The target is an AraC/XylS-type helix-turn-helix domain-containing protein from Alphaproteobacteria, and the sequence used may be just one domain of it.

Target sequence: MNSPTSLLPDIEDLMPDVERAQQYIGAHLDDAMTVGDVAAAAGVAHRTLYKHFHDTRGTSPMRYARDCRFAEVREALLQACPQDTVTTIAVQWGFCHLGRFSVEYRRRYGERPSETLRRGCPA

Starting binder, a 64-residue minibinder: SDEEIVEAFAIKLERIRRRYAGSPAERQRRRIGLAYRQVIDMVEDPAALDRLRRQALREVARAQ

Modelled complex:
């Protein structure tokens, strides 16, 4: 139990389809992912997946995946090779709208992705 | 730039090949197609679009 709210039953133990969905998402963050793929991995229909994921996490499966992708992009920017760019790294993690990616990245991390890249790959 | 997107797609195709090595060709082709759809809206230059298409088709042919 890693949360201050662990006095309640761990709802993941009560909904194994959410656990299967989260495992699939984590393993496929760098791969094209559809809600159908996640639902299939969870063993449930789309509506059931959204309902149970919302009930346990307060978010959607694809929004959860997006949050995880931002974390992966930041790690990649910090460990970038000299040939890497913000564009090549962001596309690797499924970001298709680079302007919105950059705005959201700055909101989340307080700096632009290019600034993170520069710190990760000093000349 | 469109050149960077074309490069990023080549990298994604290599990752697909590694992850789905040994998978049936149909599954590999489906993953290639999904990745292609992800990037085609990011590029407007017809030459860059043609390069993306050629990359995808070569990878499909290479799948088995």
């Amino acid at each position: 139990m890693n949360s201050p709210t662990s006095l309640l039953p761990d709802i993941e133990d009560l909904m194994p389809d959410v656990e299967r969905a989260q495992q699939y998402i984590g393993a496929h963050l760098d791969d094209a992912m559809t809600v159908g793929d996640v639902a299939a991995a969870a063993g449930v229909a789309h509506r059931t997946l959204y309902k149970h994921f919302h009930d346990t996490r307060g978010t959607s499966p694809m929004r959860y995946a997006r949050d995880c992708r931002f974390a992966e992009v930041r790690e990649a920017l910090l460990q970038a090779c000299p040939q890497d760019t913000v564009t090549t790294i962001a596309v690797q993690w499924g970001f298709c709208h680079l302007g919105r990616f950059s705005v959201e990245y700055r909101r989340r991390y307080g700096e632009r992705p290019s600034e993170t890249l520069r710190r990760g790959c000093p000349a | 730039s469109d050149e960077e997107i074309v490069e990023a797609f080549a990298i994604k195709l290599e990752r697909i090949r590694r992850r789905y090595a040994g998978s049936p060709a149909e599954r590999q082709r489906r993953r290639i197609g999904l990745a292609y759809r992800q990037v085609i809206d990011m590029v407007e230059d017809p030459a860059a679009l043609d390069r993306l298409r050629r990359q995808a088709l070569r990878e499909v042919a290479r799948a088995q």

The site spans two stretches of the target, Y24 to D37 and Q83 to L98, each part helix and part loop. All structures and binding effects here are computed rather than measured, and may be mistaken. Each variant makes one substitution in the running best, which is initially the starting binder.

## Variant 1: K12G

Relative to the running best, K12G is predicted to disfavor complex formation. Neither the starting binder nor this variant settles into a reliable pose, so contacts cannot explain the difference. Glycine offers no side chain and tends to destabilize helices, which may matter here in the binder's first helix. K12 stays.

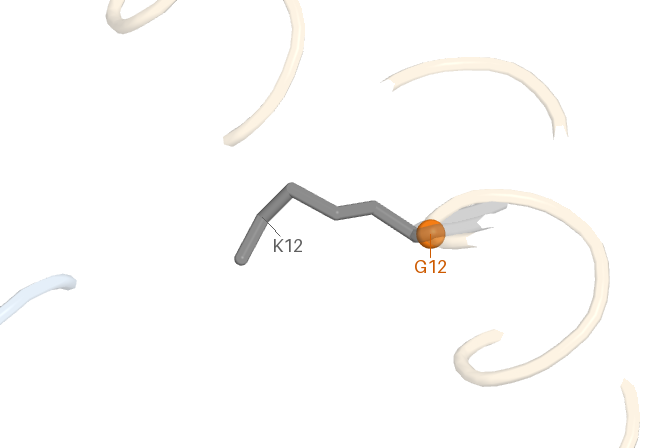
K12G, with the starting binder laid onto the new pose and no target residue near enough to draw; close-ups show the old side chain in gray, the new in orange and target residues in blue. Each close-up shows one of several predicted models, with close polar atoms joined by dashes; a bond that most other predictions lack is treated as absent in the text.

## Variant 2: K12M

K12M raises predicted affinity sharply. The binder now has a defined pose, in which M12 rests against target V91 and Q92. Methionine's flexible, nonpolar chain probably suits the valine better than a charged lysine does, and the glycine result suggests that removing the charge is not enough. This variant becomes the running best.

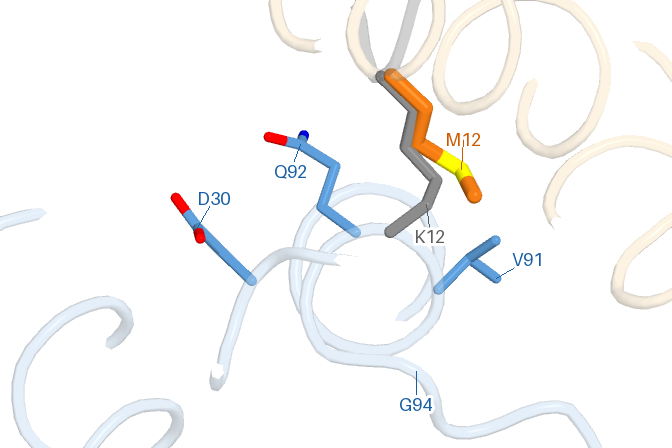
K12M near target D30, V91, Q92 and G94.

## Variant 3: Y20Q

With Y20Q, the target is expected to be held much more weakly. Y20, in the first helix, lies against target D31 and hydrogen-bonds to it, whereas the variant has no reliable pose. Glutamine can also donate hydrogen bonds, but presumably lacks the reach and broad surface of tyrosine. Y20 stays.

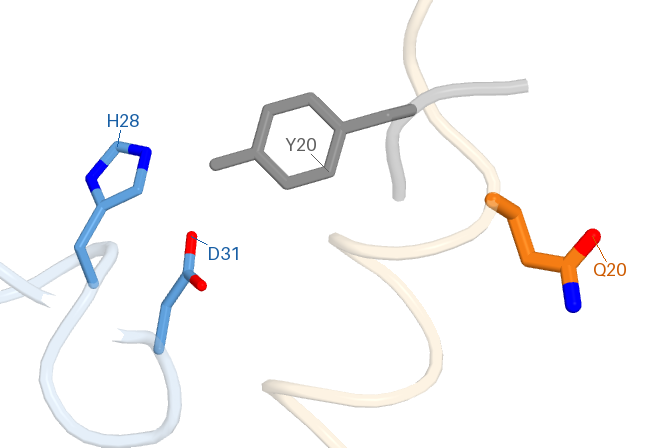
Y20Q, laid onto the earlier design's pose, near target H28 and D31.

## Variant 4: R30M

For R30M, modelled binding deteriorates greatly versus the running best. R30, in the binder's second helix, forms a salt bridge with target D37, while M30 makes no lasting contact. Methionine is long but neutral, so the missing charge is the likely cause. R30 is retained.

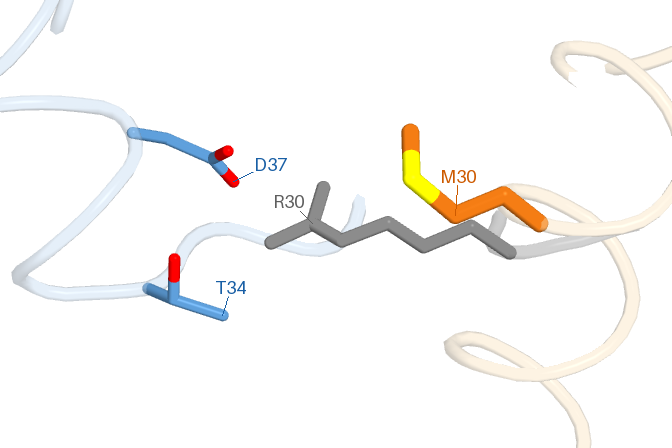
R30M near target T34 and D37.

## Variant 5: R30Y

The R30Y variant's predicted grip on the target is looser than that of the running best. Y30 only grazes target T34 and D37, and the salt bridge disappears. Elsewhere, binder A8 loses contact with target T88. A neutral ring appears to be a poor replacement for a cation facing aspartate, and R30 again stays.

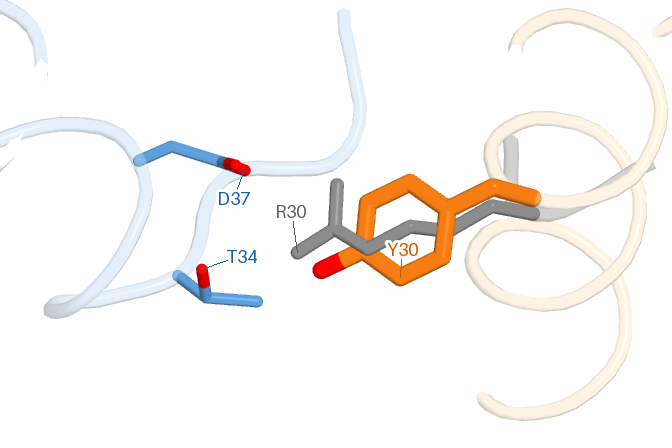
R30Y beside target T34 and D37.

## Variant 6: A8L

A8L is likely a major setback for binding. The methyl group of A8, in the first helix, nestles against target T88 and V91, but with leucine no dependable pose emerges. The larger side chain probably does not fit where the helix comes so close to the target. A8 is kept.

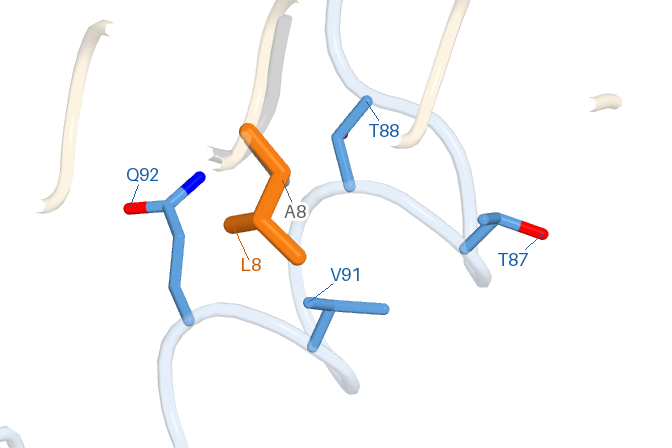
A8L, laid onto the earlier design's pose, near target T87, T88, V91 and Q92.

## Variant 7: E7R

Relative to the running best, E7R is predicted to favor complex formation. E7, in the first helix, has no stable contact with the target, whereas R7 brushes target Q83, T85 and T88. Arginine's length and hydrogen-bond donors may suit this polar patch, although such light contacts only partly explain the gain. The running best now carries K12M and E7R.

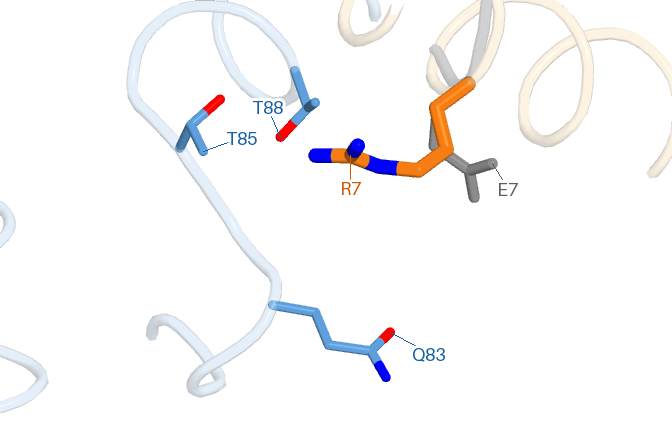
E7R near target Q83, T85 and T88.

## Variant 8: R15Q

R15Q lowers predicted affinity sharply. From the first helix, R15 lies along target D30, forms a salt bridge with it, and hydrogen-bonds to its backbone and to target Q92. The variant cannot be placed with confidence. Shorter and uncharged, glutamine is probably unable to link the two stretches of the site as arginine does. R15 stays.

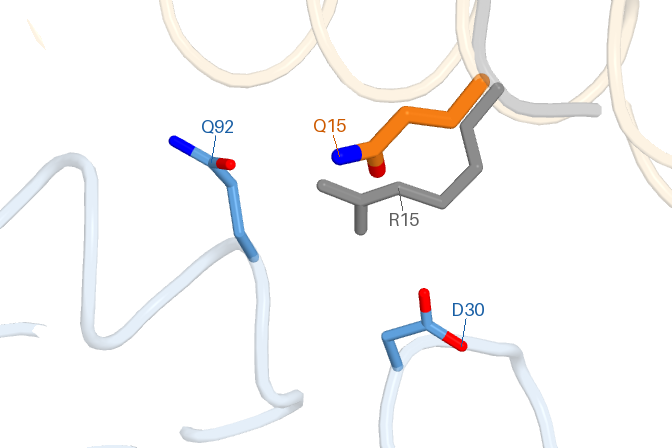
R15Q near target D30 and Q92.

## Variant 9: A8M

Should A8M be adopted, the target is expected to be held far more weakly. Alanine's fit against target T88 and V91 gives way to an uncertain pose. Methionine is more flexible than leucine yet also fares badly, which points to size as the problem. A8 remains.

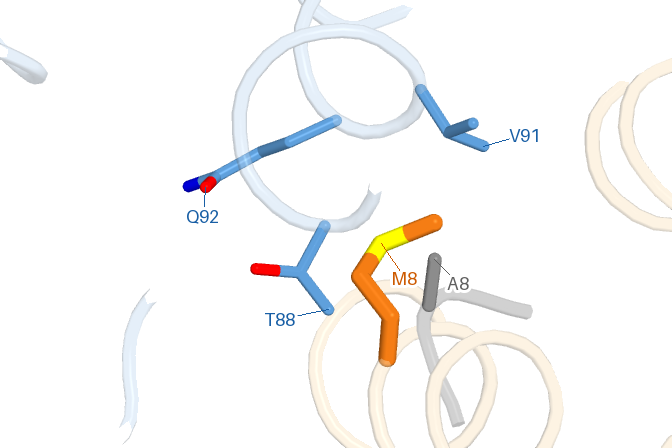
A8M near target T88, V91 and Q92.

## Variant 10: S1D

With S1D, computed binding holds roughly steady. S1, in the loop at the binder's N-terminus, only skims target T87, and D1 makes no persistent contact. Losing so marginal a contact seems to cost little. The running best keeps S1.

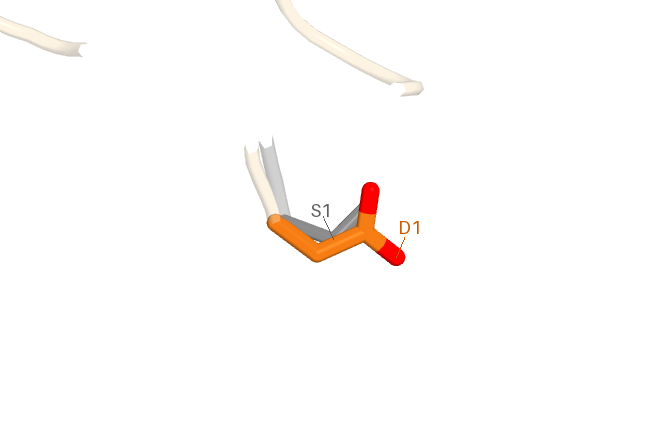
S1D, with no target residue near enough to draw.

## Variant 11: R30K

The R30K variant's predicted grip is about as tight as before. Like arginine, K30 forms a salt bridge with target D37. Set beside the methionine and tyrosine results, this suggests that the position needs a positive charge, which either basic residue can supply. With no clear gain, R30 stays.

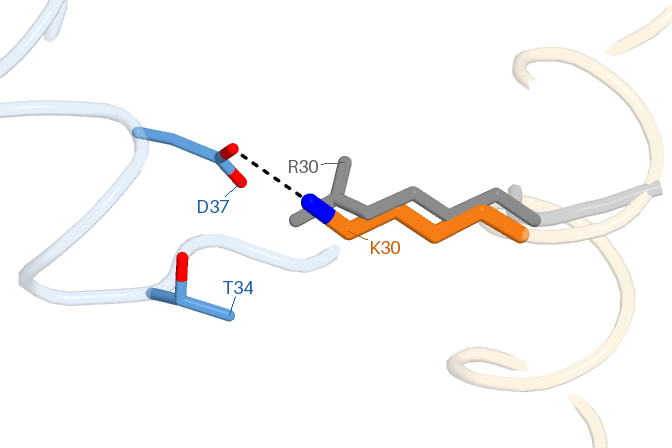
R30K near target T34 and D37.

## Variant 12: E4R

E4R is likely a large step back for binding. E4, early in the first helix, hydrogen-bonds to target T85 and sits against T85, T87 and T88. The variant has no trustworthy pose. Arginine is bulkier and donates hydrogen bonds where glutamate accepts them, so it probably matches this threonine cluster poorly. E4 is retained.

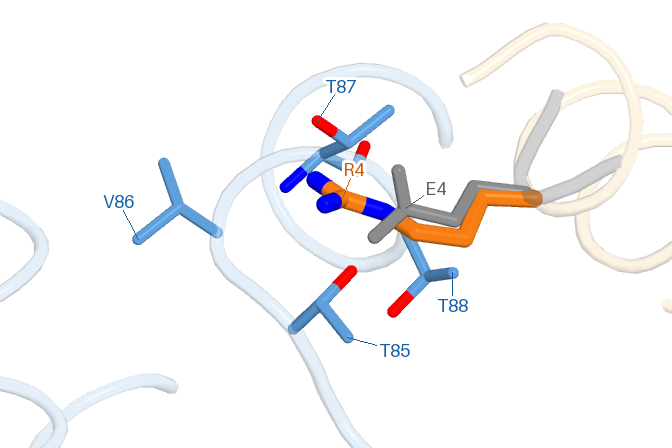
E4R, laid onto the earlier design's pose, near target T85, V86, T87 and T88.

## Variant 13: A8V

Relative to the running best, A8V is predicted to disfavor complex formation. V8 keeps alanine's contacts with target T88 and V91 and also reaches Q92, but binder M12 loses its own contact with Q92. Valine seems small enough to preserve a pose, yet large enough to disturb the neighboring packing. A8 stays.

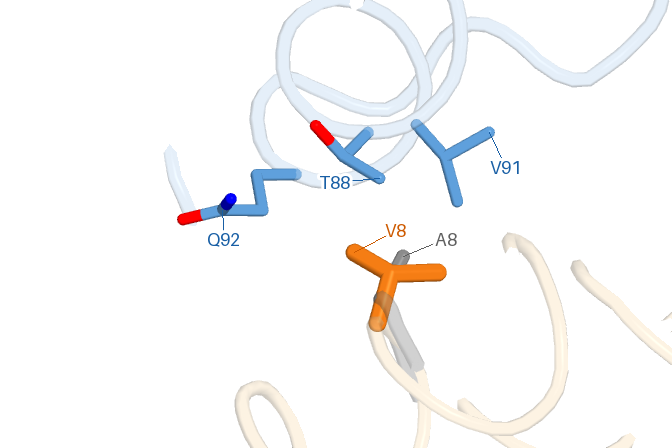
A8V near target T88, V91 and Q92.

## Variant 14: M42Q

M42Q greatly lowers predicted affinity. M42, in the second helix, covers a hydrophobic patch formed by target V91, C96 and L98, while Q42 touches only C96. The two side chains are similar in size, so the polar amide is the likely mismatch. M42 is kept.

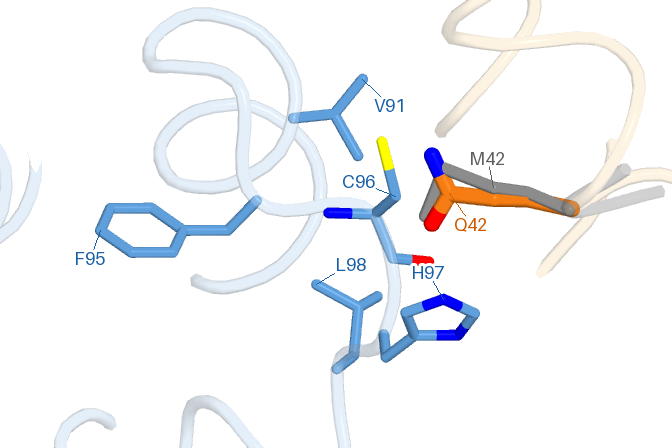
M42Q near target V91, F95, C96, H97 and L98.

## Variant 15: A8F

With A8F, the target is expected to be held much less tightly. The variant has no well-defined pose to replace the one in which alanine meets target T88 and V91. A rigid aromatic ring presumably overfills this space. A8 remains.

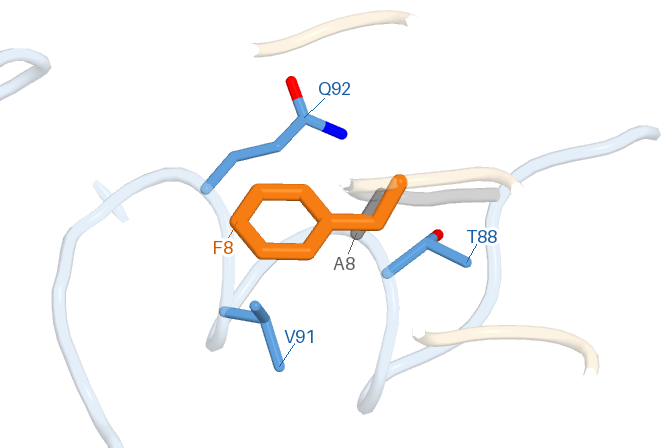
A8F, laid onto the earlier design's pose, near target T88, V91 and Q92.

## Variant 16: E4T

For E4T, modelled binding deteriorates severely. Glutamate's hydrogen bond to target T85 and its fit against T85, T87 and T88 give way to an unreliable pose. Threonine is polar but short and neutral. Together with E4R, this suggests that both the reach and the carboxylate of glutamate matter. E4 stays.

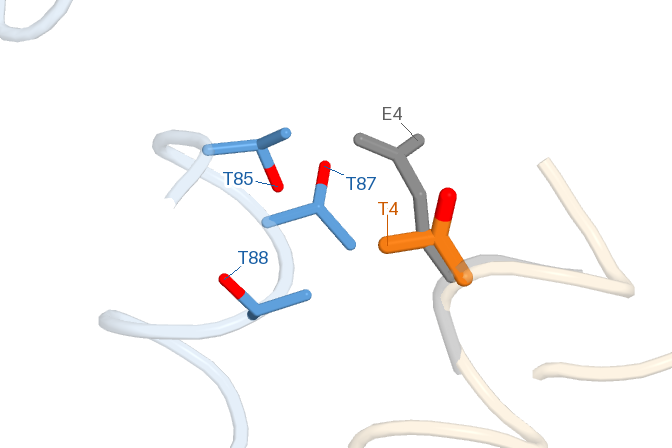
E4T near target T85, T87 and T88.

## Variant 17: R37D

The R37D variant's predicted grip is tighter than before. Binder position 37 lies in the second helix, and neither arginine nor aspartate there makes a sustained contact with the target. The contacts therefore do not explain the gain, though an indirect effect on charge balance or helix packing is possible. R37D joins K12M and E7R in the running best.

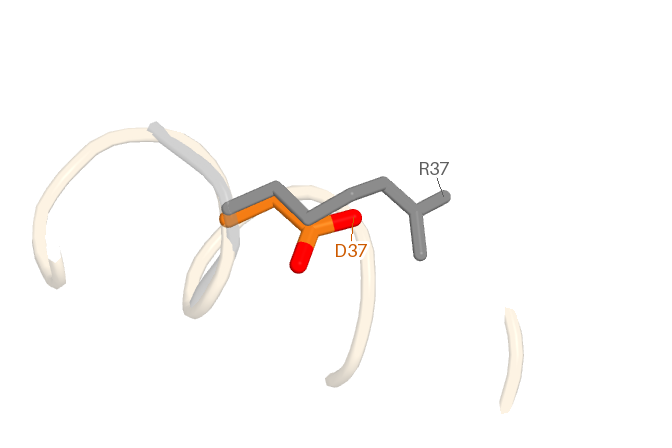
Binder substitution R37D, with no target residue near enough to draw.

## Variant 18: A8Y

A8Y is likely a major setback for binding. Alanine sits snugly on target T88 and V91, whereas tyrosine leaves the binder without a dependable pose. As with phenylalanine, the ring is probably too large, and the hydroxyl offers no rescue. A8 is retained.

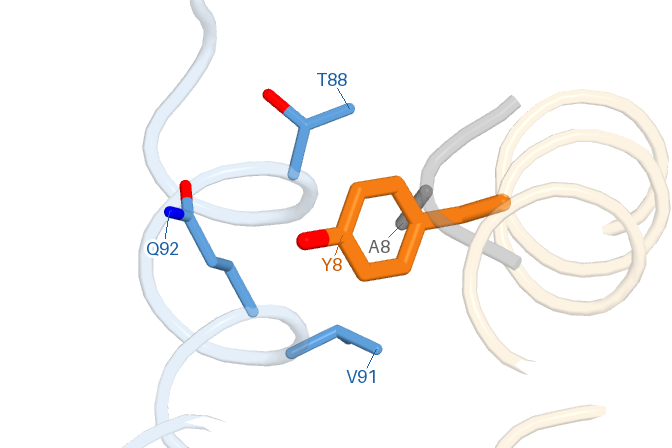
A8Y near target T88, V91 and Q92.

## The final design

The best design overall carries E7R, K12M and R37D. It is predicted to bind far better than the starting binder, and its interface is modelled with confidence.

Final sequence: SDEEIVRAFAIMLERIRRRYAGSPAERQRRRIGLAYDQVIDMVEDPAALDRLRRQALREVARAQ

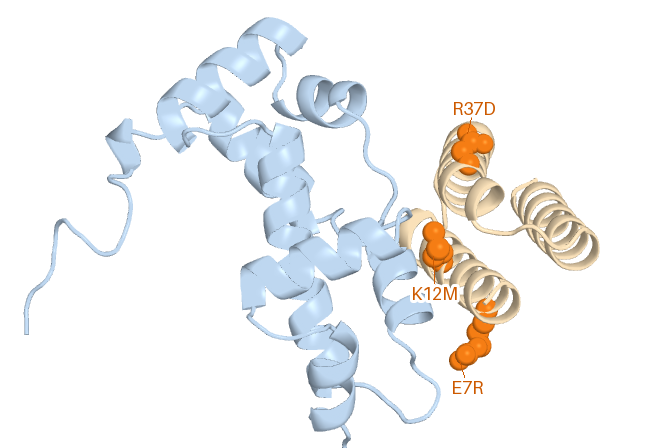
The final complex, with the target in pale blue, the binder in pale orange and the side chains that differ from the start as orange spheres.

## What the target wants

Against the target's acidic stretch, the predictions favor cations and hydrogen-bond donors. Binder R15 bridges target D30 and Q92, Y20 engages target D31, and position 30 needs arginine or lysine for target D37. In the final model, binder R19 also pairs with target D30 and D31, and binder R31 with target D31 and D37, although neither position was varied.

Along the other stretch, the predictions favor a close fit. Binder position 4 prefers glutamate against target T85, T87 and T88, and position 8 prefers alanine against T88 and V91. Position 7 benefits from arginine, which in the final model hydrogen-bonds to the backbone of target Q83. Methionine suits position 12, finally resting on target Q92, and position 42, on target V91, C96 and L98. Away from the contacts, aspartate is favored over arginine at binder position 37 for unclear reasons.

The predictions argue against anything larger than alanine at binder position 8, lysine or glycine at 12, neutral residues at 15 or 30, and a polar amide at 42. They also disfavor exchanging E4 for arginine or threonine, or Y20 for glutamine.